Side-chain changes in a minibinder against a DUF6475 protein

The target was a DUF6475 domain-containing protein from Betaproteobacteria, or possibly one domain of it. The site lay mostly toward its C-terminal end, where an extended stretch of chain runs between helical segments.

Target sequence: MIDADKPALFELVGNVYSFYAREASVFVFNVWWEAVKAYDLDAVSQAFSRHCANPDSGQFLPKPADVVKMLHGSTQDAALQAWAKVDRAVRGVGTWASVAFDDPLIHRVLHDMGGWSPLGRKEEREWPFLASEFVNRYRGYRGRSERPEYPPILLGDADAHNGRIGAEAGTPVLIGDAGRAALVVAGGACRPLVEFHRPEVLSLSAQSQQALLASAGIDEDMVALS

Starting binder: NDDDEANRLIGAILIWRITLDGRRHVLRVETARRKASPRVAAAAELTFPDGTTKQAPALQVTADASSESIAEALLYNALRSR

Predicted starting complex, target first:
């Protein structure tokens, strides 16, 4: 969720509490926000509906832990299934060929992790750590309502080489449902996707700072007007 | 004193290692502002995987701009330069 969703979440929580003949304080609203803000509003709303309709749990006012546990289990299962697709593709297709999966979140997460082709060079002992990282990132995206930007095709080593020499990229191998994978390709970003890694921060000399300000036109206008 | 602090220079070099279309690049961003100013001056140099470089000329941004959004803007300006 984003901060703009907060009023809608509070309305939802207030309505759930009223259904159970309870009132929520400002403190209780803030507890709910902190507990579920990592998930999308639609996912949280569906979790409330599932709780309230459950014949065993639905008699009781849902607590933040009940909803968080439900959201975690649902996104965990989806993430494990997505990773199984990636694992099968690396082992069956290999990373020389470019691929497109039937799930755009796979594209997004693999892009975040440094791309498709490096997976073919990872050792088996690294694989559990890659799986854990993939699952955690995938769950983060799965809980959102807005689909993130993603690369339409995950480049393998062959297409990366051909692009460098100006040759046209080959057709990607479609993984999973071919029709859905084709839609994933069509819905991908129209511009280059960029991943920024954590920057190294260095000192800039005072002389260089002054020169940069002058280059940008900042200080001369302010000094001249005094 | 308050006047000296307000005019104090704040700046850094940020070395971004970036993946652009699956290839590693380096974007060296310089930033500078005065503490009381709402404006930040920023410029960058993009290094391609083959070692060649392109420059993004200095621009102004507001002080509330994130360091990543500044870097993204400068990256696209460098990619468009000749």
């Amino acid at each position: 969720m984003i901060d703009a969703d907060k009023p809608a979440l509070f309305e939802l929580v207030g309505n759930v509490y009223s259904f159970y003949a309870r009132e929520a304080s400002v403190f209780v609203f803030n507890v709910w926000w902190e507990a579920v803000k990592a998930y999308d509003l639609d996912a949280v709303s569906q979790a409330f509906s599932r709780h309230c309709a459950n014949p065993d749990s639905g008699q009781f006012l849902p607590k933040p832990a009940d909803v968080v546990k439900m959201l975690h289990g649902s996104t965990q299962d989806a993430a494990l299934q997505a990773w199984a697709k990636v694992d099968r593709a690396v082992r069956g297709v290999g990373t020389w060929a470019s691929v497109a999966f039937d799930d755009p979140l796979i594209h997004r997460v693999l892009h975040d992790m440094g791309g498709w082709s490096p997976l073919g060079r990872k050792e088996e002992r690294e694989w559990p750590f890659l799986a854990s990282e993939f699952v955690n990132r995938y769950r983060g995206y799965r809980g959102r309502s807005e689909r993130p930007e993603y690369p339409p095709i995950l480049l393998g080593d062959a297409d990366a080489h051909n692009g460098r020499i100006g040759a046209e990229a080959g057709t990607p191998v479609l993984i999973g449902d071919a029709g859905r994978a084709a839609l994933v390709v069509a819905g991908g970003a129209c511009r280059p996707l960029v991943e920024f890694h954590r920057p190294e921060v260095l000192s800039l000399s005072a002389q260089s700072q002054q020169a940069l300000l002058a280059s940008a036109g900042i200080d001369e206008d302010m000094v001249a007007l005094s | 004193n308050d006047d000296d602090e307000a005019n104090r220079l704040i700046g850094a070099i940020l070395i971004w290692r970036i993946t652009l279309d699956g290839r590693r690049h380096v974007l060296r961003v310089e930033t500078a502002r005065r503490k009381a100013s709402p404006r930040v001056a920023a410029a960058a140099e993009l290094t391609f995987p083959d070692g060649t470089t392109k420059q993004a000329p200095a621009l102004q941004v507001t002080a509330d701009a994130s360091s990543e959004s500044i870097a993204e803007a400068l990256l696209y300006n460098a990619l468009r330069s000749r």

The binder had 82 residues, so every higher residue number belongs to the target and every substitution to the binder. Its first strand paired with the target between E195 and L202, its second and third strands lay against the helix bearing L212 and L213, and its second helix covered F196. Nothing here was measured: all structures and outcomes were predicted. Each mutant was built from, and compared with, the best design so far, called the incumbent.

1. L14W+A71V. In the starting design, L14 rested on target P199 and A71 on F196. The mutant's engagement with the target likely faded. No reliable pose emerged, so new contacts could not be read. Both side chains grew, making crowding a possible cause.

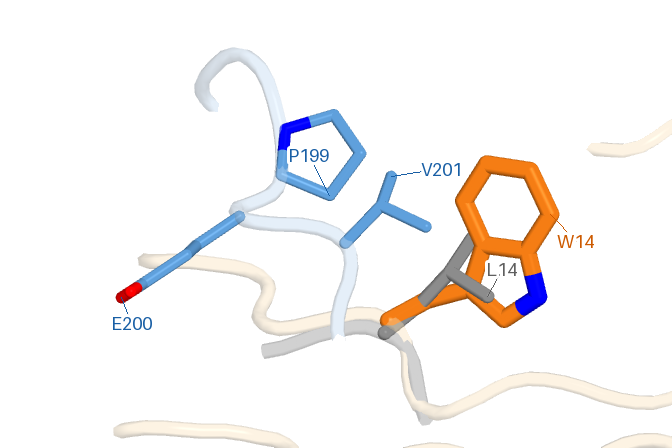
L14W overlaid on the incumbent's pose near P199, E200 and V201, with the old side chain gray, the new one orange and target residues blue. Here and below, any dashes link polar atoms that lie close in one sampled model; only those that persist from model to model count as bonds in the text.

2. I10V+L20K. I10 made a backbone hydrogen bond to target Q209, while L20 only grazed P192, L193 and V194. The predicted verdict was severe impairment, with no trustworthy pose. Lysine may have been a poor neighbor for that nonpolar stretch, though the smaller valine could also have been responsible.

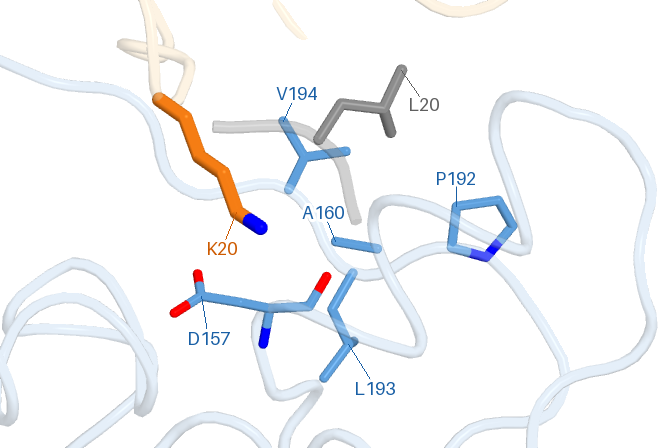
L20K overlaid on the incumbent's pose, with target P192, L193 and V194.

3. I10M+E30M. The old residues met the target at Q209, through the backbone of I10, and at L204, through E30. Modelling suggested much poorer binding. The mutant could not be placed with confidence, leaving no contacts to explain the loss.

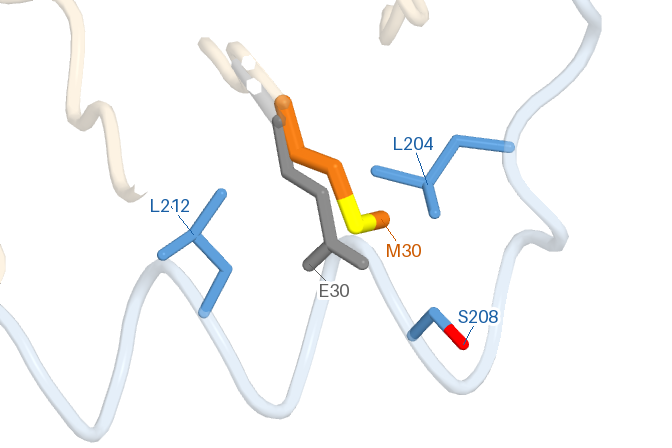
E30M overlaid on the incumbent's pose, with target L204, S208 and L212.

4. L9K+A71N. L9 nestled among target A206, Q209 and Q210, and A71 sat against F196. In the model, the binder appeared worse at binding, and its placement was uncertain. Both substitutions put polar groups where nonpolar ones had touched the target, which may have made burial more costly.

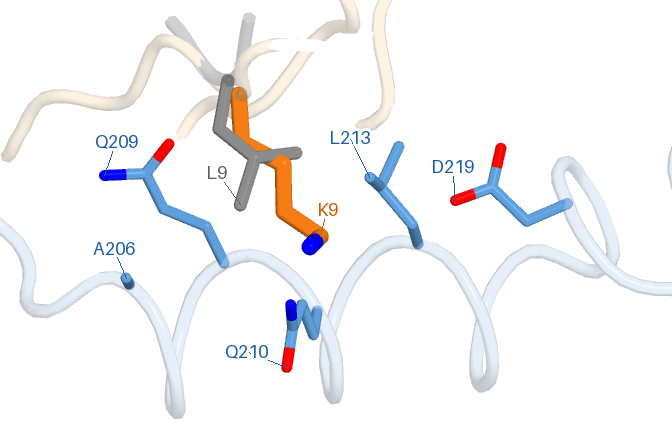
L9K overlaid on the incumbent's pose, with target A206, Q209 and Q210.

5. D3E+T19I. D3 had no consistent target contact, whereas T19 paired backbones with E195 and hydrogen-bonded to H197. Engagement likely intensified, and this mutant became the incumbent. I19 kept the pairing and leaned on E195 in place of the H197 bond. Elsewhere, binder S69 reached A178, and R17 stopped resting against H197. Since E3 also stayed clear of the target, the strand-favoring isoleucine was the likelier contributor, though it was not tested alone.

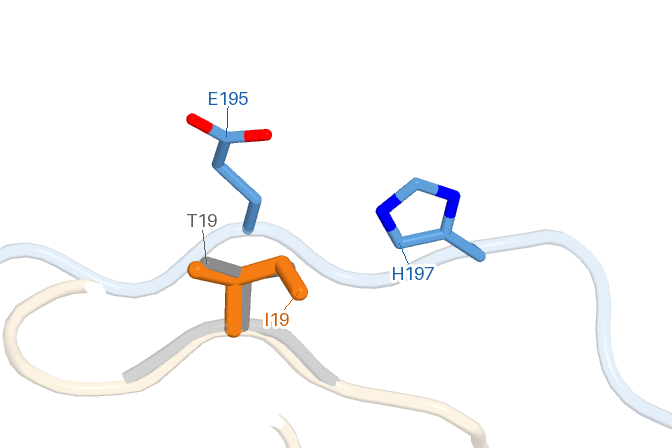
T19I beside target E195 and H197, with the old binder overlaid on the new pose.

6. E30Y+L59V. E30 lay against target L204, and L59 just brushed L174 and A216. The computed verdict was heavy impairment, without a dependable pose. Both methionine and tyrosine at position 30 had now accompanied large losses, hinting that glutamate suited it, but each came with a second substitution.

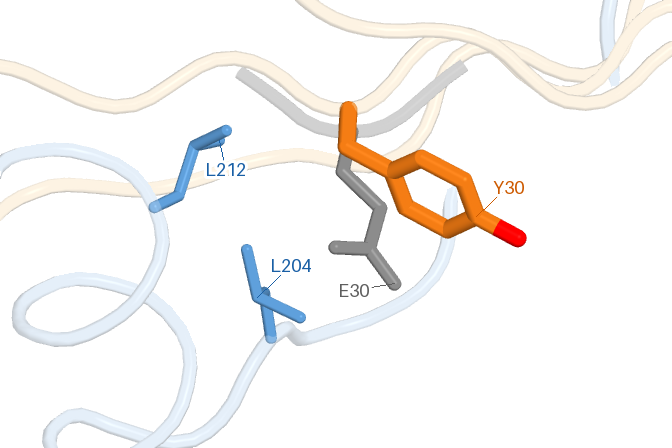
E30Y overlaid on the incumbent's pose, with target L204 and L212.

7. A43K+E68Q. A43 hardly reached target L212, and E68 lay on F196. The prediction suggested better binding, so both substitutions were carried forward. K43 now pressed against L212, while Q68 retained the F196 contact. Lysine's long hydrocarbon stem probably spanned a gap that alanine could not, and a neutral amide may have sat more easily beside the aromatic ring than a carboxylate.

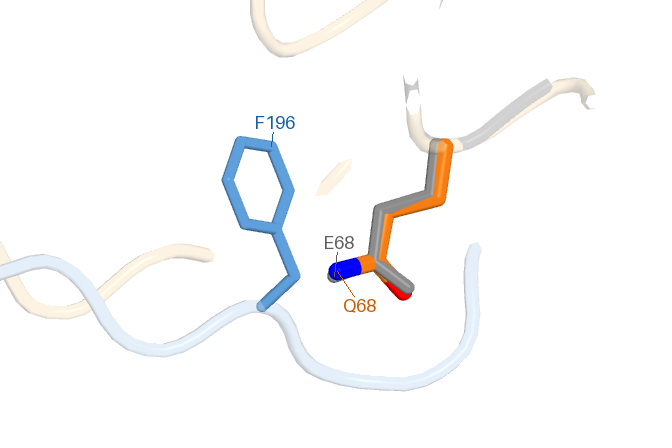
E68Q next to target F196.

8. L27F+A71V. Both positions faced target F196, L27 only marginally and A71 in direct contact. The modelled binder came out far worse at binding. F27 and V71 both touched F196, but the pose shifted. Binder R17 and I19 lost their backbone pairing with H197 and E195, and new contacts, including W16 to the H197 backbone, did not compensate. Extra bulk around F196 plausibly pried the strands apart.

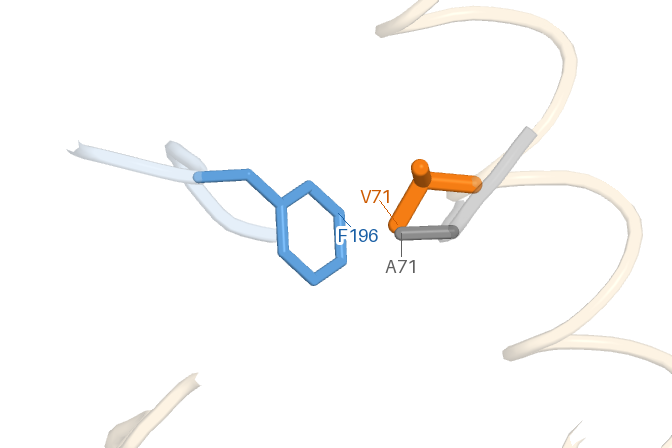
A71V at target F196, with the old binder overlaid on the new pose.

9. A65S+N77F. A65 skimmed target G176, and N77 made only glancing contact with A182. Engagement likely strengthened, making this the new incumbent. S65 hydrogen-bonded to the A178 backbone, and F77 settled against T171 and A182. Binder R39, L59 and V61 also gained contacts with V93, T171 and A178, respectively. A hydroxyl for the backbone at a helix's start and a ring for a largely nonpolar patch probably helped seat this side of the binder.

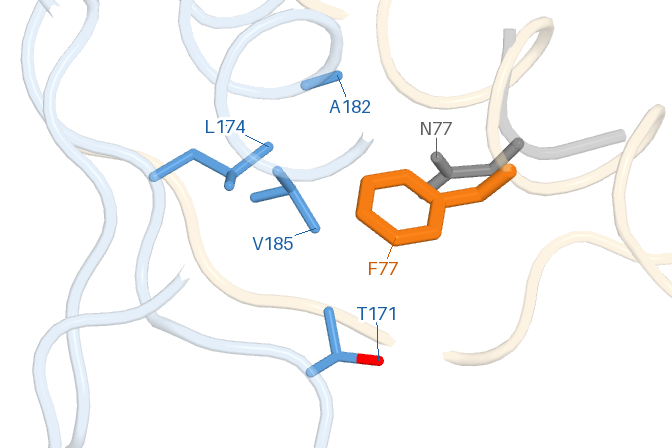
N77F among target T171, L174, A182 and V185.

10. Q68L+E72R. Both old residues touched target F196, and E72 also formed a salt bridge with R191, despite lying near the like-charged D177. The predicted result was a steep decline in binding. L68 and R72 still touched F196, but the salt bridge was gone, as were the binder's I18 contact with V194 and Y76 contact with G179. Placing a positive charge near R191 probably cost more than removing the repulsion from D177 gained, though leucine may have contributed.

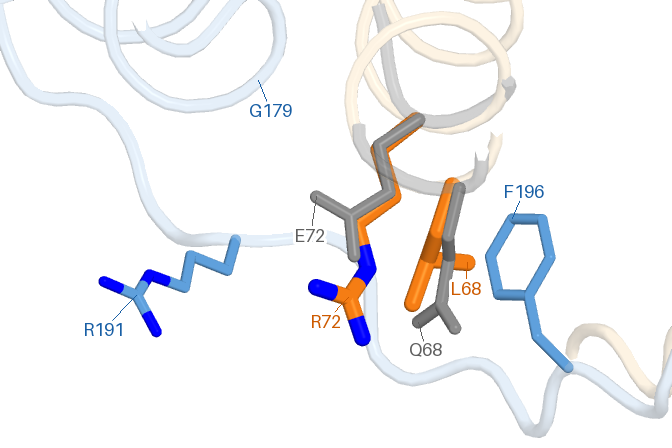
E72R and Q68L, with target G179, R191 and F196.

11. I15M+A71M. I15 paired backbones with target E200 and leaned on L202, while A71 abutted F196. Modelling pointed to much poorer binding. M15 kept the pairing but lost L202, and M71 touched F196 while binder E72 no longer did. Binder R34 also lost its salt bridge to D219, although R39 gained one to D221. Every larger residue tried at 71 had accompanied a loss, suggesting little spare room, but none was tested alone.

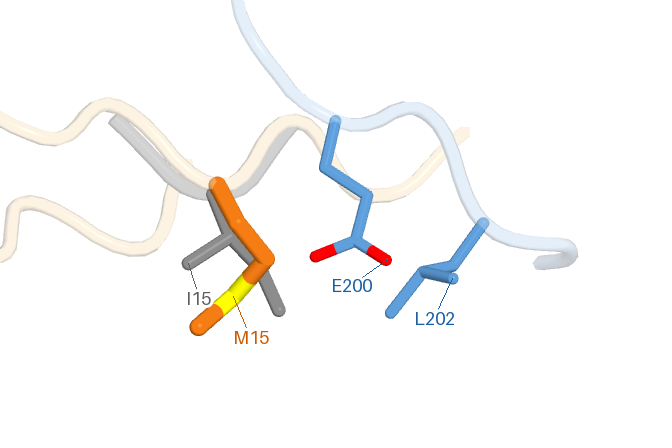
I15M beside target E200 and L202.

12. L59M+Y76L. L59 rested on target T171, and Y76 spread across G179, A182, L183 and P192. In the model, the binder was left far worse at binding. L76 retained only P192, M59 merely grazed A216, and binder F77 lost T171. Leucine was probably too small to bridge the target's helix and loop as the tyrosine ring had.

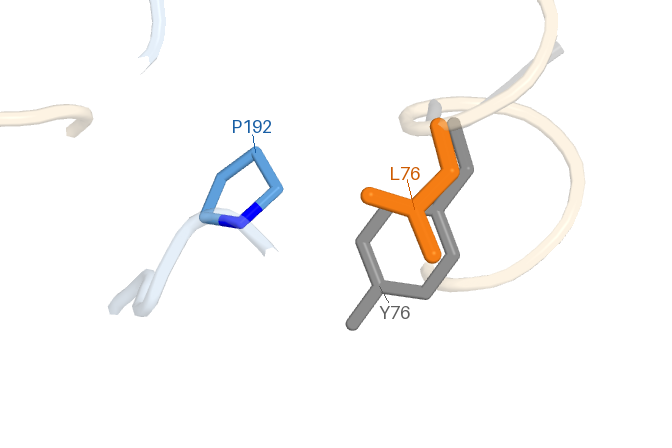
Y76L near target P192, with the old binder overlaid on the new pose.

13. Q60E+F77W. Q60 touched target V173, A216 and I218, paired backbones with L174 and hydrogen-bonded to the A216 backbone. F77 covered T171 and A182. Engagement likely fell sharply. E60 kept only I218, and W77 found no stable contact. Glutamate lacks the amide that can donate a hydrogen bond to a backbone carbonyl, and tryptophan may have been too large for the patch.

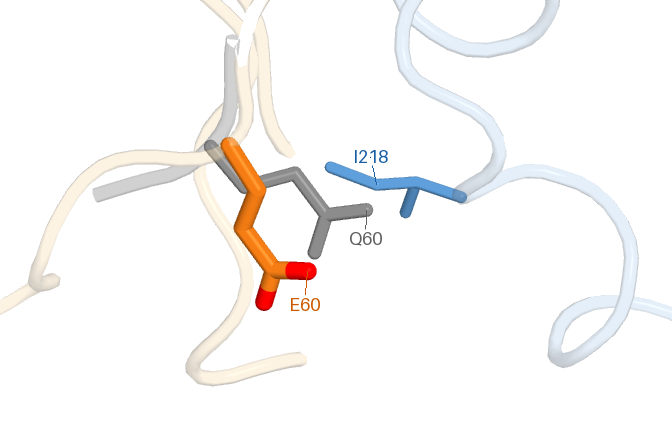
Q60E near target I218, with the old binder overlaid on the new pose.

14. I15L+L75M. I15 met target E200 and L202, and L75 lay across V194 and F196. The computed verdict was impairment. Both replacements preserved those contacts, and L15 even added packing against E200, so the contacts did not explain the result. Leucine and methionine both lack isoleucine's strand-favoring beta branch, which might account for both losses involving position 15.

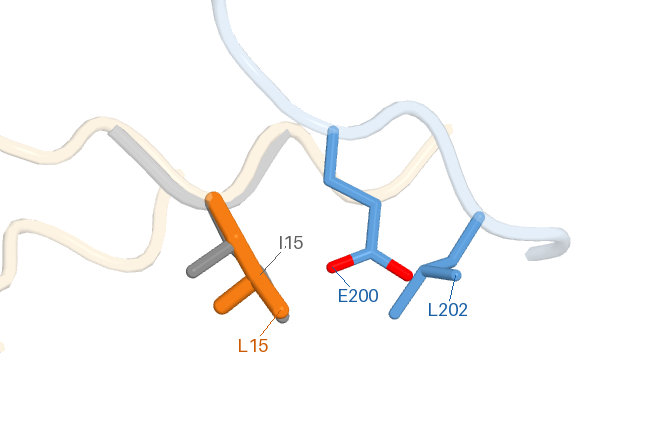
I15L beside target E200 and L202.

15. I19N+R80V. I19 both paired with and leaned on target E195, while R80 reached A186. The prediction suggested poorer binding. N19 kept only the backbone pairing, and V80 made no lasting contact. Binder Y76 picked up A186 but let go of G179 and L183. Asparagine's weak strand preference and valine's short reach could each have mattered.

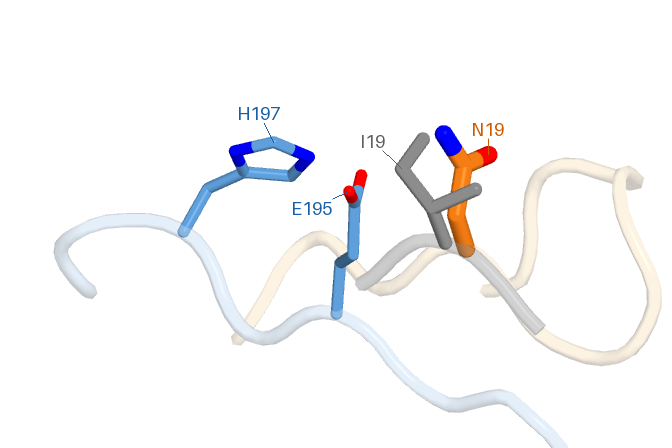
I19N beside target E195 and H197.

16. A42L+S65A. A42 scarcely touched target L212, and S65 hydrogen-bonded to the A178 backbone. The modelled binder appeared much worse at binding. L42 made no firmer contact with L212, and A65 lost the hydrogen bond. Farther away, binder L14 and I15 lost P199 and L202, and R17 unpaired from H197. The missing hydroxyl probably hurt, but the disturbed strand suggested that the bulkier leucine also played a part.

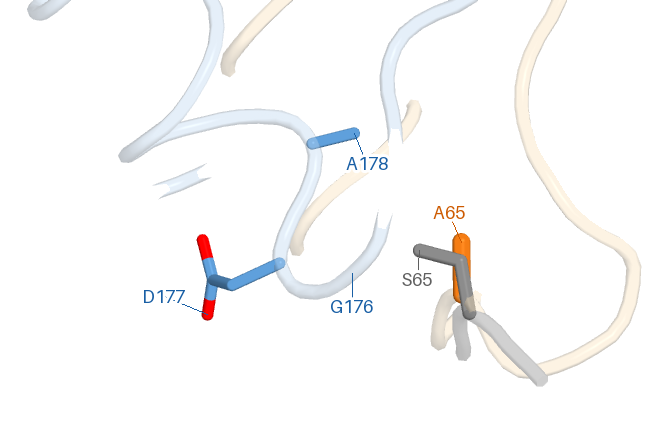
S65A near target G176, D177 and A178.

17. D64N+R80H. D64 lightly touched target G176, and R80 lay against A186. Engagement likely weakened greatly. N64 remained marginal, H80 had no persistent contact, and binder L20, P38 and R39 lost interactions with V194, G92 and V93, respectively. Like valine, histidine may have been too short to replace arginine, although D64N could have shared the blame.

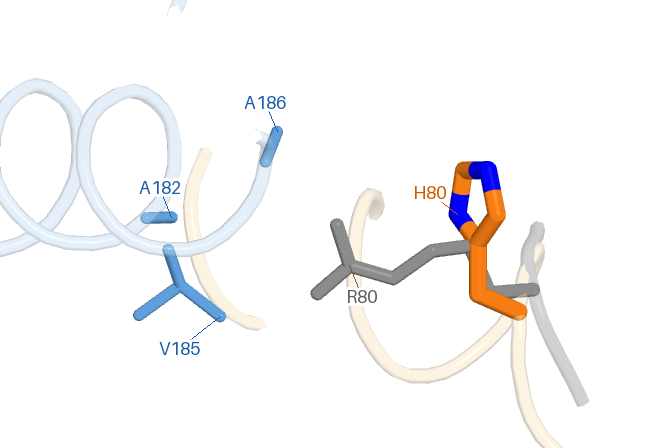
R80H near target A182, V185 and A186.

The best design overall was mutant 9, carrying D3E+T19I+A43K+A65S+E68Q+N77F. It was predicted to bind far better than the starting design, with a confidently modelled interface.

Final binder: NDEDEANRLIGAILIWRIILDGRRHVLRVETARRKASPRVAAKAELTFPDGTTKQAPALQVTADSSSQSIAEALLYFALRSR

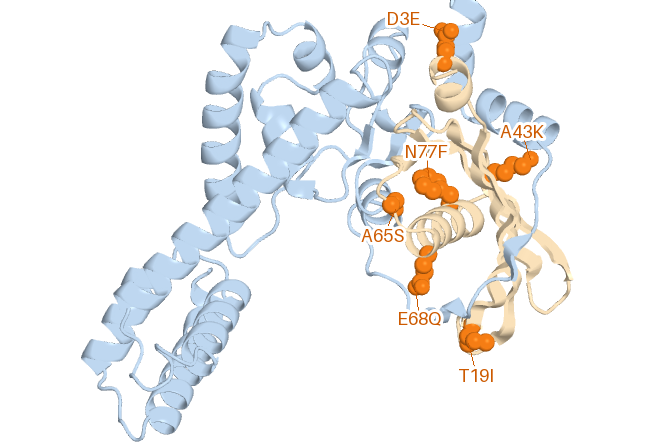
The whole final complex, with the target pale blue, the binder pale orange and side chains that differ from the start as orange spheres.

Because substitutions came in pairs, preferences at single positions remained inferences. The predictions favored an unbroken backbone pairing of binder I13, I15, R17 and I19 with target L202, E200, H197 and E195, with isoleucine at 15 and 19. Around target F196, they favored small A71, neutral Q68, nonpolar L75 and an acidic E72 facing R191.

Along the target helix containing A178 through A186, they favored a hydroxyl at binder position 65, tyrosine at 76, phenylalanine at 77 and a long arginine at 80. On the C-terminal helix, they favored nonpolar L9 near Q209, the stem of K43 against L212 and the amide of Q60 at the A216 backbone, along with keeping I10 and E30 nearby. The changes to avoid, by these predictions, were extra bulk around F196, a positive charge facing R191, a negative charge at 60 and shorter side chains at 76 or 80.